The target was a type II toxin-antitoxin system RelE/ParE family toxin from Bacteroides.

Target sequence: MARLKIVWTETATIVLRRILTFYRVRNGNSKYSRSIYTMINDVLKLVAKYPYIYKATSVPNIRVFHCDYFKVYYRVLEEYILVEAIFDTRQDPDKAPF

Starting antibody Fv, with heavy and light chains each numbered sequentially: VH: EVQLVQSGAEVKKPGSSVKVSCKASGGSFSDSLLSWVRQAPGQGLEWMGAIAPDIGIINYAQKFQGRVTITADESTSTAYMELSSLRSEDTAVYYCARFHTYSSGLAYWGQGTLVTVSS VL: NFMLTQPHSVSESPGKTVTISCTRSSGSIYYYYVQWYQQRPGSAPTTVIYEDNKRPSGVPDRFSGSIDSSSNSASLTISGLKTEDEADYYCQSQSNSPLRPVFGGGTKLTVL

All structures and outcomes described here were predicted by computation, and none was measured in an experiment.

## Variant 1: heavy T101V

Heavy T101V, in CDR-H3, was predicted to weaken binding. Threonine had only grazed target Tyr50, and valine, similar in shape but without a hydroxyl, grazed target Met1 as well. The cost probably arose nearby, where heavy Ile55, His100 and Tyr102 lost their packing against target Lys49, Ile53 and Pro51, respectively. The starting design remained the current lead.

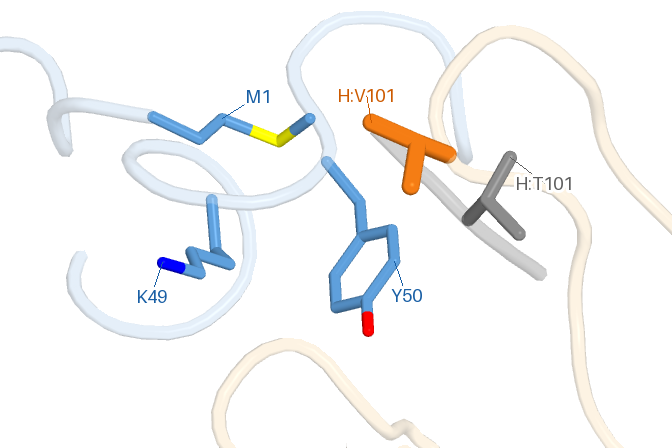
Heavy T101V, with the old side chain in gray, the new one in orange, and target Met1, Lys49 and Tyr50 in blue. In every panel, a dashed line is a polar contact in that particular model; the text goes by what most predictions agree on, which may be fewer bonds.

## Variant 2: light Y30F

In CDR-L1, light Y30F was predicted to be harmless, though with no gain it was not kept. Removing the hydroxyl ended a hydrogen bond to the backbone of target Ser58, and heavy Asp31 lost its packing against target Met1. The bond from the edited residue's backbone to target Lys55 survived. The hydroxyl therefore seemed dispensable.

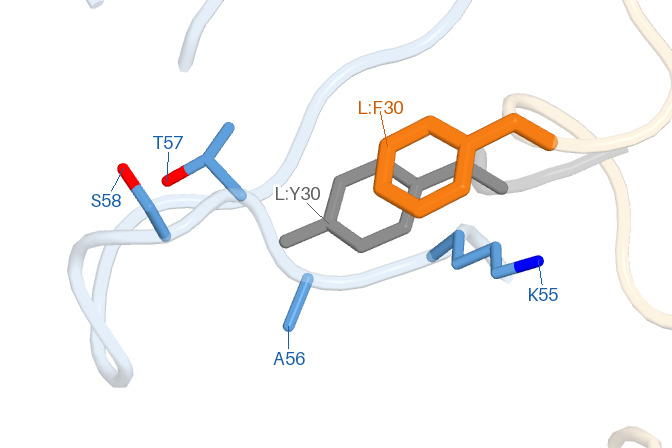
Light Y30F beside target Lys55, Ala56, Thr57 and Ser58.

## Variant 3: heavy A52F

The predicted effect of heavy A52F was strongly negative, and the edit was dropped. This CDR-H2 alanine had rested against target Tyr50. The variant could not be placed reliably on the target, so its contacts were unknown, but a phenyl ring plausibly overfilled a space suited to a methyl group.

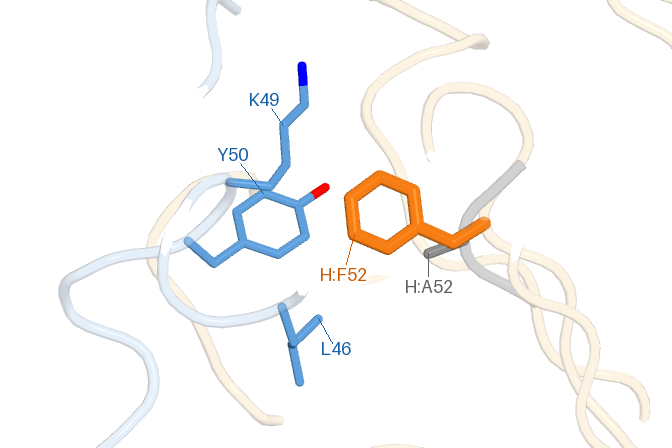
Heavy A52F with target Leu46, Lys49 and Tyr50.

## Variant 4: heavy D31N

Heavy D31N, in CDR-H1, was predicted to be harmful. The aspartate had lain against target Met1 while its backbone hydrogen-bonded to target Tyr50. Asparagine preserves the size but removes the charge, which suggested that charge mattered here, although no dependable complex was available to check this. The current lead stood.

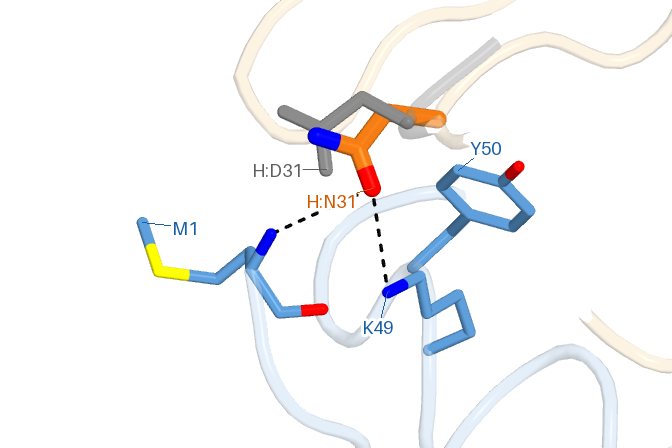
Heavy D31N near target Met1, Lys49 and Tyr50.

## Variant 5: heavy D31Y

At the same position, heavy D31Y was predicted to weaken binding greatly and was discarded. The binding geometry was again uncertain. Tyrosine both removed the charge and added bulk beside target Met1, perhaps explaining why it fared worse than asparagine.

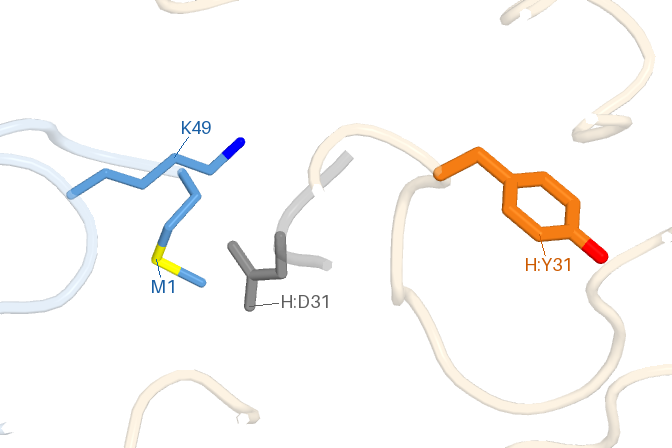
Heavy D31Y laid onto the earlier design's pose, with target Met1 and Lys49.

## Variant 6: light Y31D

Light Y31D was predicted to strengthen binding, and this variant became the current lead. The CDR-L1 tyrosine had packed against target Val64 and His66 and hydrogen-bonded to Lys71. Aspartate kept the His66 contact and formed a salt bridge with Lys71.

Light Asn96 also gained packing with target His66 and a hydrogen bond to the backbone of target Asp68. Together, these gains apparently outweighed the lost contact with Val64 and the packing lost by heavy His100 and Tyr102.

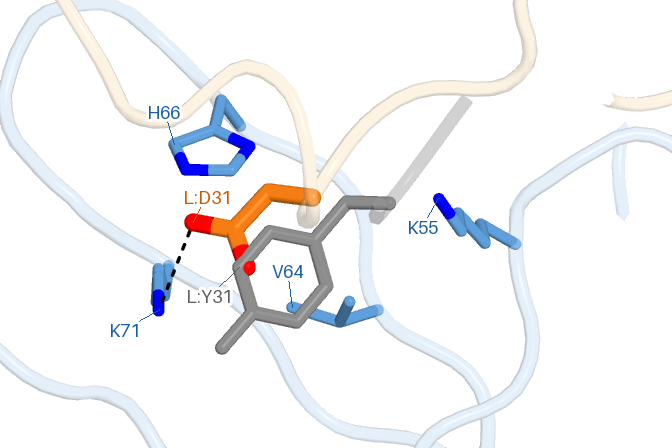
Light Y31D among target Lys55, Val64, His66 and Lys71.

## Variant 7: heavy D31Y

Repeated on the current lead, heavy D31Y had a negative predicted effect and was not retained. In this background, heavy Asp31 formed a salt bridge with target Lys49 and a hydrogen bond to the backbone of target Met1. Tyrosine lay against both residues but made neither polar interaction, and light Asn96 lost its bond to target Asp68. Packing seemed a poor substitute for the carboxylate, even with heavy His100 back against target Ile53.

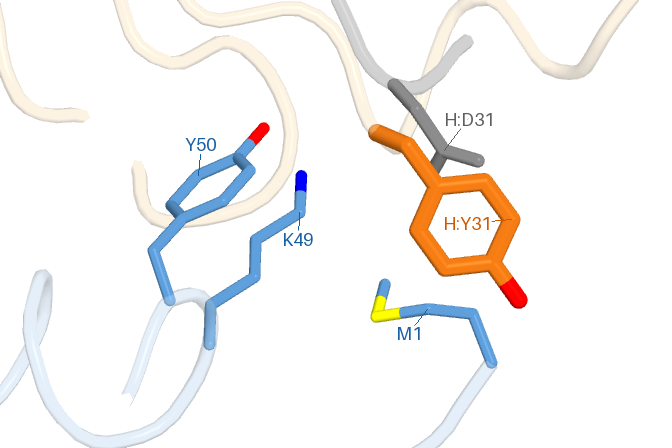
Heavy D31Y beside target Met1, Lys49 and Tyr50.

## Variant 8: heavy T101K, light Y32N and P98A

Together, heavy T101K, light Y32N and light P98A were predicted to be harmful, and none was kept. Heavy Lys101 packed against target Met1, and light Ala98 preserved proline's contact with target Val43. Light Tyr32 had packed against and hydrogen-bonded to target His66, with its backbone bonded to target Lys55, whereas asparagine only brushed them. The bond from light Asn96 to target Asp68 also disappeared. No single edit could be blamed.

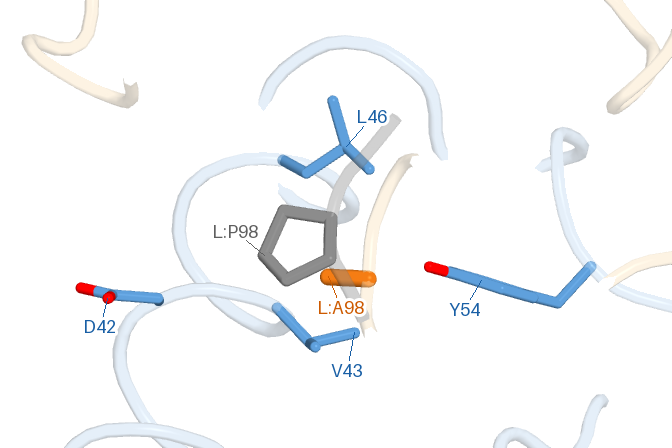
Light P98A with target Asp42, Val43, Leu46 and Tyr54.

## Variant 9: heavy S103F

The predicted effect of heavy S103F was neutral, leaving the current lead unchanged. This CDR-H3 serine had scarcely reached target Ile53, and phenylalanine found no lasting partner. A larger hydrophobic side chain presumably offered little without a surface to cover.

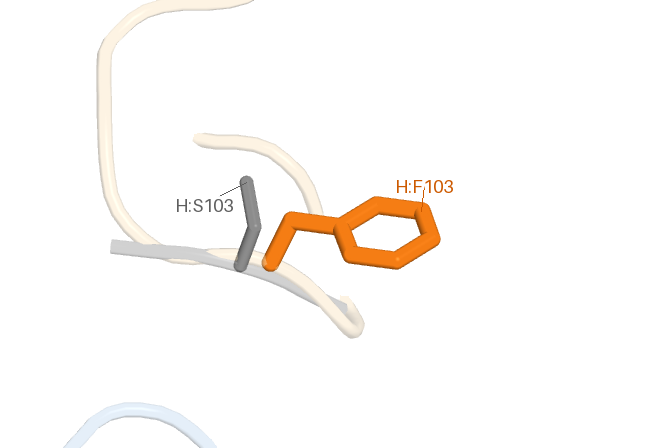
Heavy S103F, with no target residue close enough to be drawn.

## Variant 10: light D31Q, Y33M and Q94L

Combining light D31Q, Y33M and Q94L was predicted to be very harmful, and the set was rejected. Light Asp31 had paired with target Lys71, light Tyr33 had lain against target Tyr54 and Lys55, and light Gln94 had made no consistent contact. Losing both a charge and an aromatic ring was a plausible cause, but the variant gave no trustworthy structure and the edits were not tested separately.

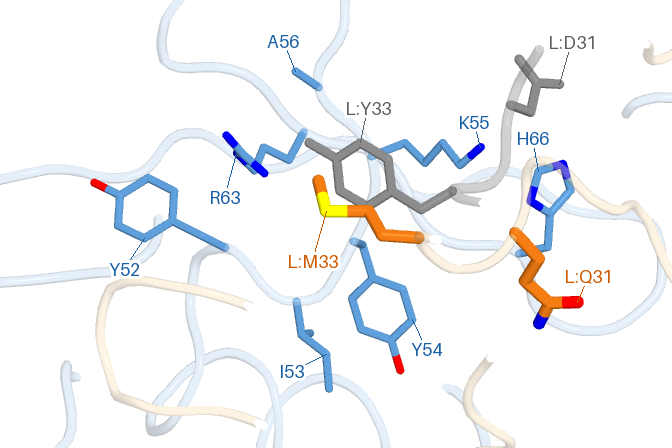
Light Y33M and D31Q near target residues including Tyr54, Lys55, Arg63 and His66.

## Variant 11: heavy T101Q, light D31Y and Y32H

Heavy T101Q with light D31Y and Y32H was predicted to weaken binding, so the current lead stayed. Heavy Gln101 gained packing against target Tyr50. Light Tyr31 exchanged the salt bridge to target Lys71 for packing and a hydrogen bond, while light His32 stayed against target His66 but lacked tyrosine's hydrogen bonds. The result fitted a preference for aspartate at light position 31 without isolating it.

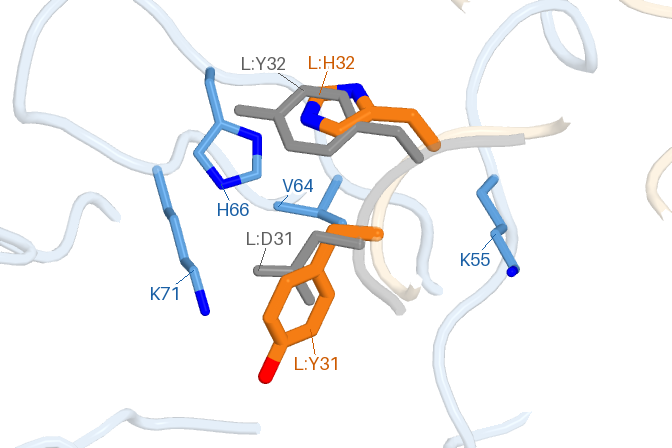
Light D31Y and Y32H with target Lys55, Val64, His66 and Lys71.

## Variant 12: light Y32L

Light Y32L was predicted to leave binding about the same and was not carried forward. Leucine only skimmed target Lys55 and His66, giving up tyrosine's hydrogen bonds and packing. Heavy Leu33 also lost its packing with target Tyr50, and light Asn96 its bond to target Asp68. A new hydrogen bond from light Tyr33 to the backbone of target Ala56 may have compensated, but the contacts did not fully explain this tolerance.

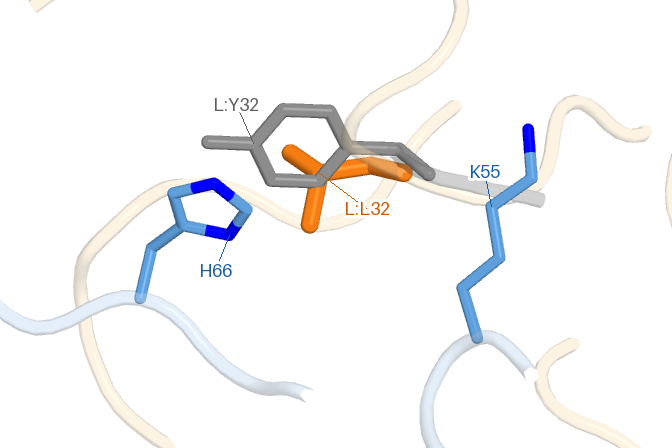
Light Y32L beside target Lys55 and His66.

## Variant 13: light Y33W

For light Y33W, the predicted effect was negative, and tyrosine was retained. Both side chains packed against target Tyr54 and Lys55, so the contacts offered no explanation. The larger indole may simply have fitted this CDR-L1 site less well.

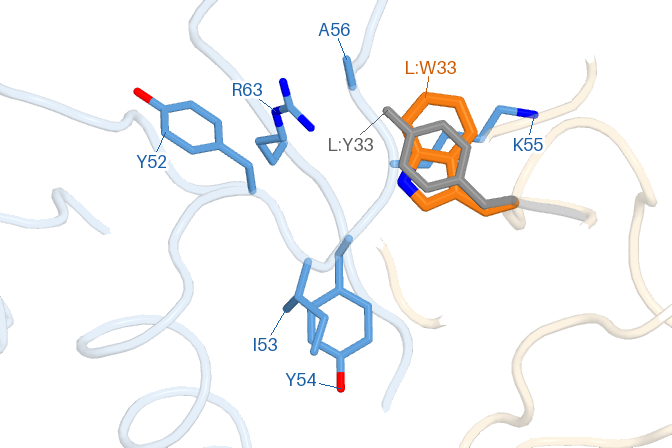
Light Y33W among target residues including Ile53, Tyr54, Lys55 and Arg63.

## Variant 14: heavy I55V and S103R, light R100G

The combination of heavy I55V, heavy S103R and light R100G was predicted to be helpful, and all three entered the current lead. In CDR-H2, heavy Ile55 had contacted target Arg3 and Leu46, whereas the shorter valine settled against Lys45, Leu46 and Lys49 on the target helix. Heavy Arg103 only brushed target Tyr52 and Ile53, and light position 100 had no stable contact before or after.

Elsewhere, target Ile53 gained packing from heavy Leu33 and a hydrogen bond to its backbone from heavy Ser104. Better seating of the heavy chain was a reasonable inference, although the credit belonged to the set.

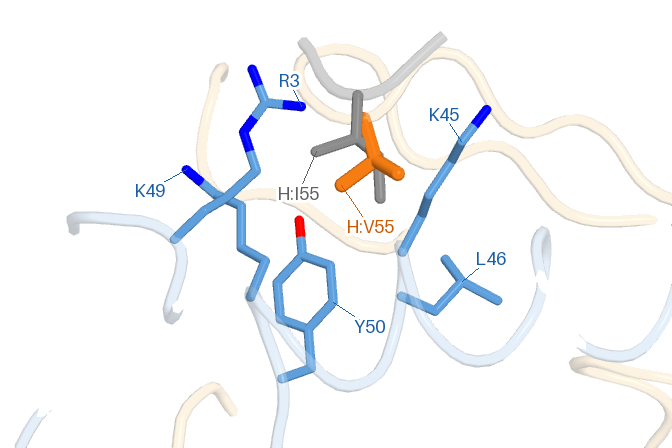
Heavy I55V with target Arg3, Lys45, Leu46, Lys49 and Tyr50.

## Variant 15: light P101E

In CDR-L3, light P101E was predicted to strengthen binding and joined the current lead. Neither proline nor glutamate made a persistent target contact, so the effect was probably indirect, perhaps through freeing the loop from proline's backbone constraint. New hydrogen bonds joined heavy Asp54 to target Tyr50, light Tyr33 to target Arg63, and the backbones of light Asn96 and target Asp68. In exchange, heavy Asp31 lost packing with target Met1 and Lys49, and heavy Asp54 lost a salt bridge to target Arg3.

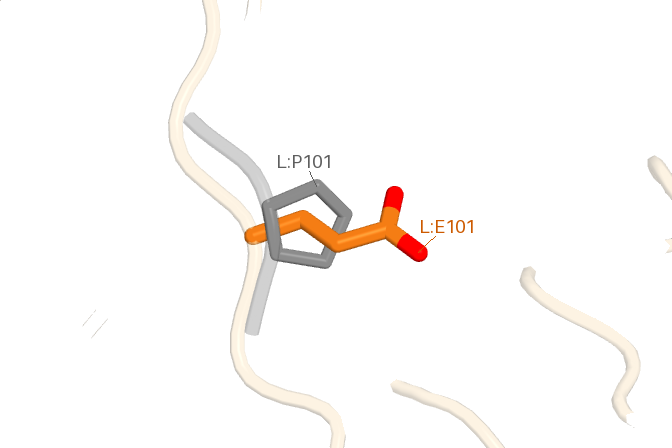
Light P101E, with no target residue near enough to be shown.

## What the predictions favored

Variant 15 was the best design overall, carrying heavy I55V and S103R with light Y31D, R100G and P101E. It was predicted to bind far better than the start, with a confidently modelled interface.

Final sequence: VH: EVQLVQSGAEVKKPGSSVKVSCKASGGSFSDSLLSWVRQAPGQGLEWMGAIAPDVGIINYAQKFQGRVTITADESTSTAYMELSSLRSEDTAVYYCARFHTYRSGLAYWGQGTLVTVSS VL: NFMLTQPHSVSESPGKTVTISCTRSSGSIYDYYVQWYQQRPGSAPTTVIYEDNKRPSGVPDRFSGSIDSSSNSASLTISGLKTEDEADYYCQSQSNSPLGEVFGGGTKLTVL

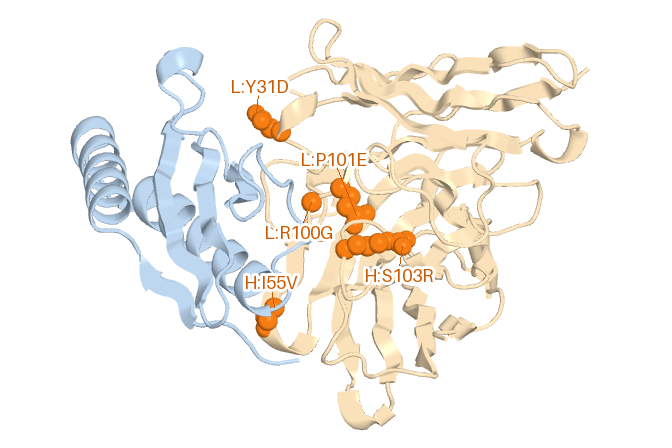
The whole final complex, with the target in pale blue, the binder in pale orange and side chains that differ from the start as orange spheres.

The predictions favored acidic side chains opposite the target's lysines: heavy Asp31 and Asp54 at Lys49, light Asp31 at Lys71, and light Asp52 at Lys55. The evidence was strongest at position 31 of each chain, where single edits tested the preference.

Compact nonpolar residues covered the target helix from Met39 to Lys49, namely heavy Val55 and Ile57 and light Pro98 and Leu99. Along the following target loop, heavy Leu33 met Tyr50 and Ile53, and light Tyr33 lay against Ile53 through Lys55. Heavy Ser104 and light Tyr33, Gln94 and Asn96 supplied polar groups that bonded to the target's backbone.

Light Y30F, light Y32L and heavy S103F were tolerated without benefit. The changes to avoid, according to the predictions, were removing the negative charge at either position 31, putting a bulky ring in place of heavy Ala52, and enlarging light Tyr33 to tryptophan.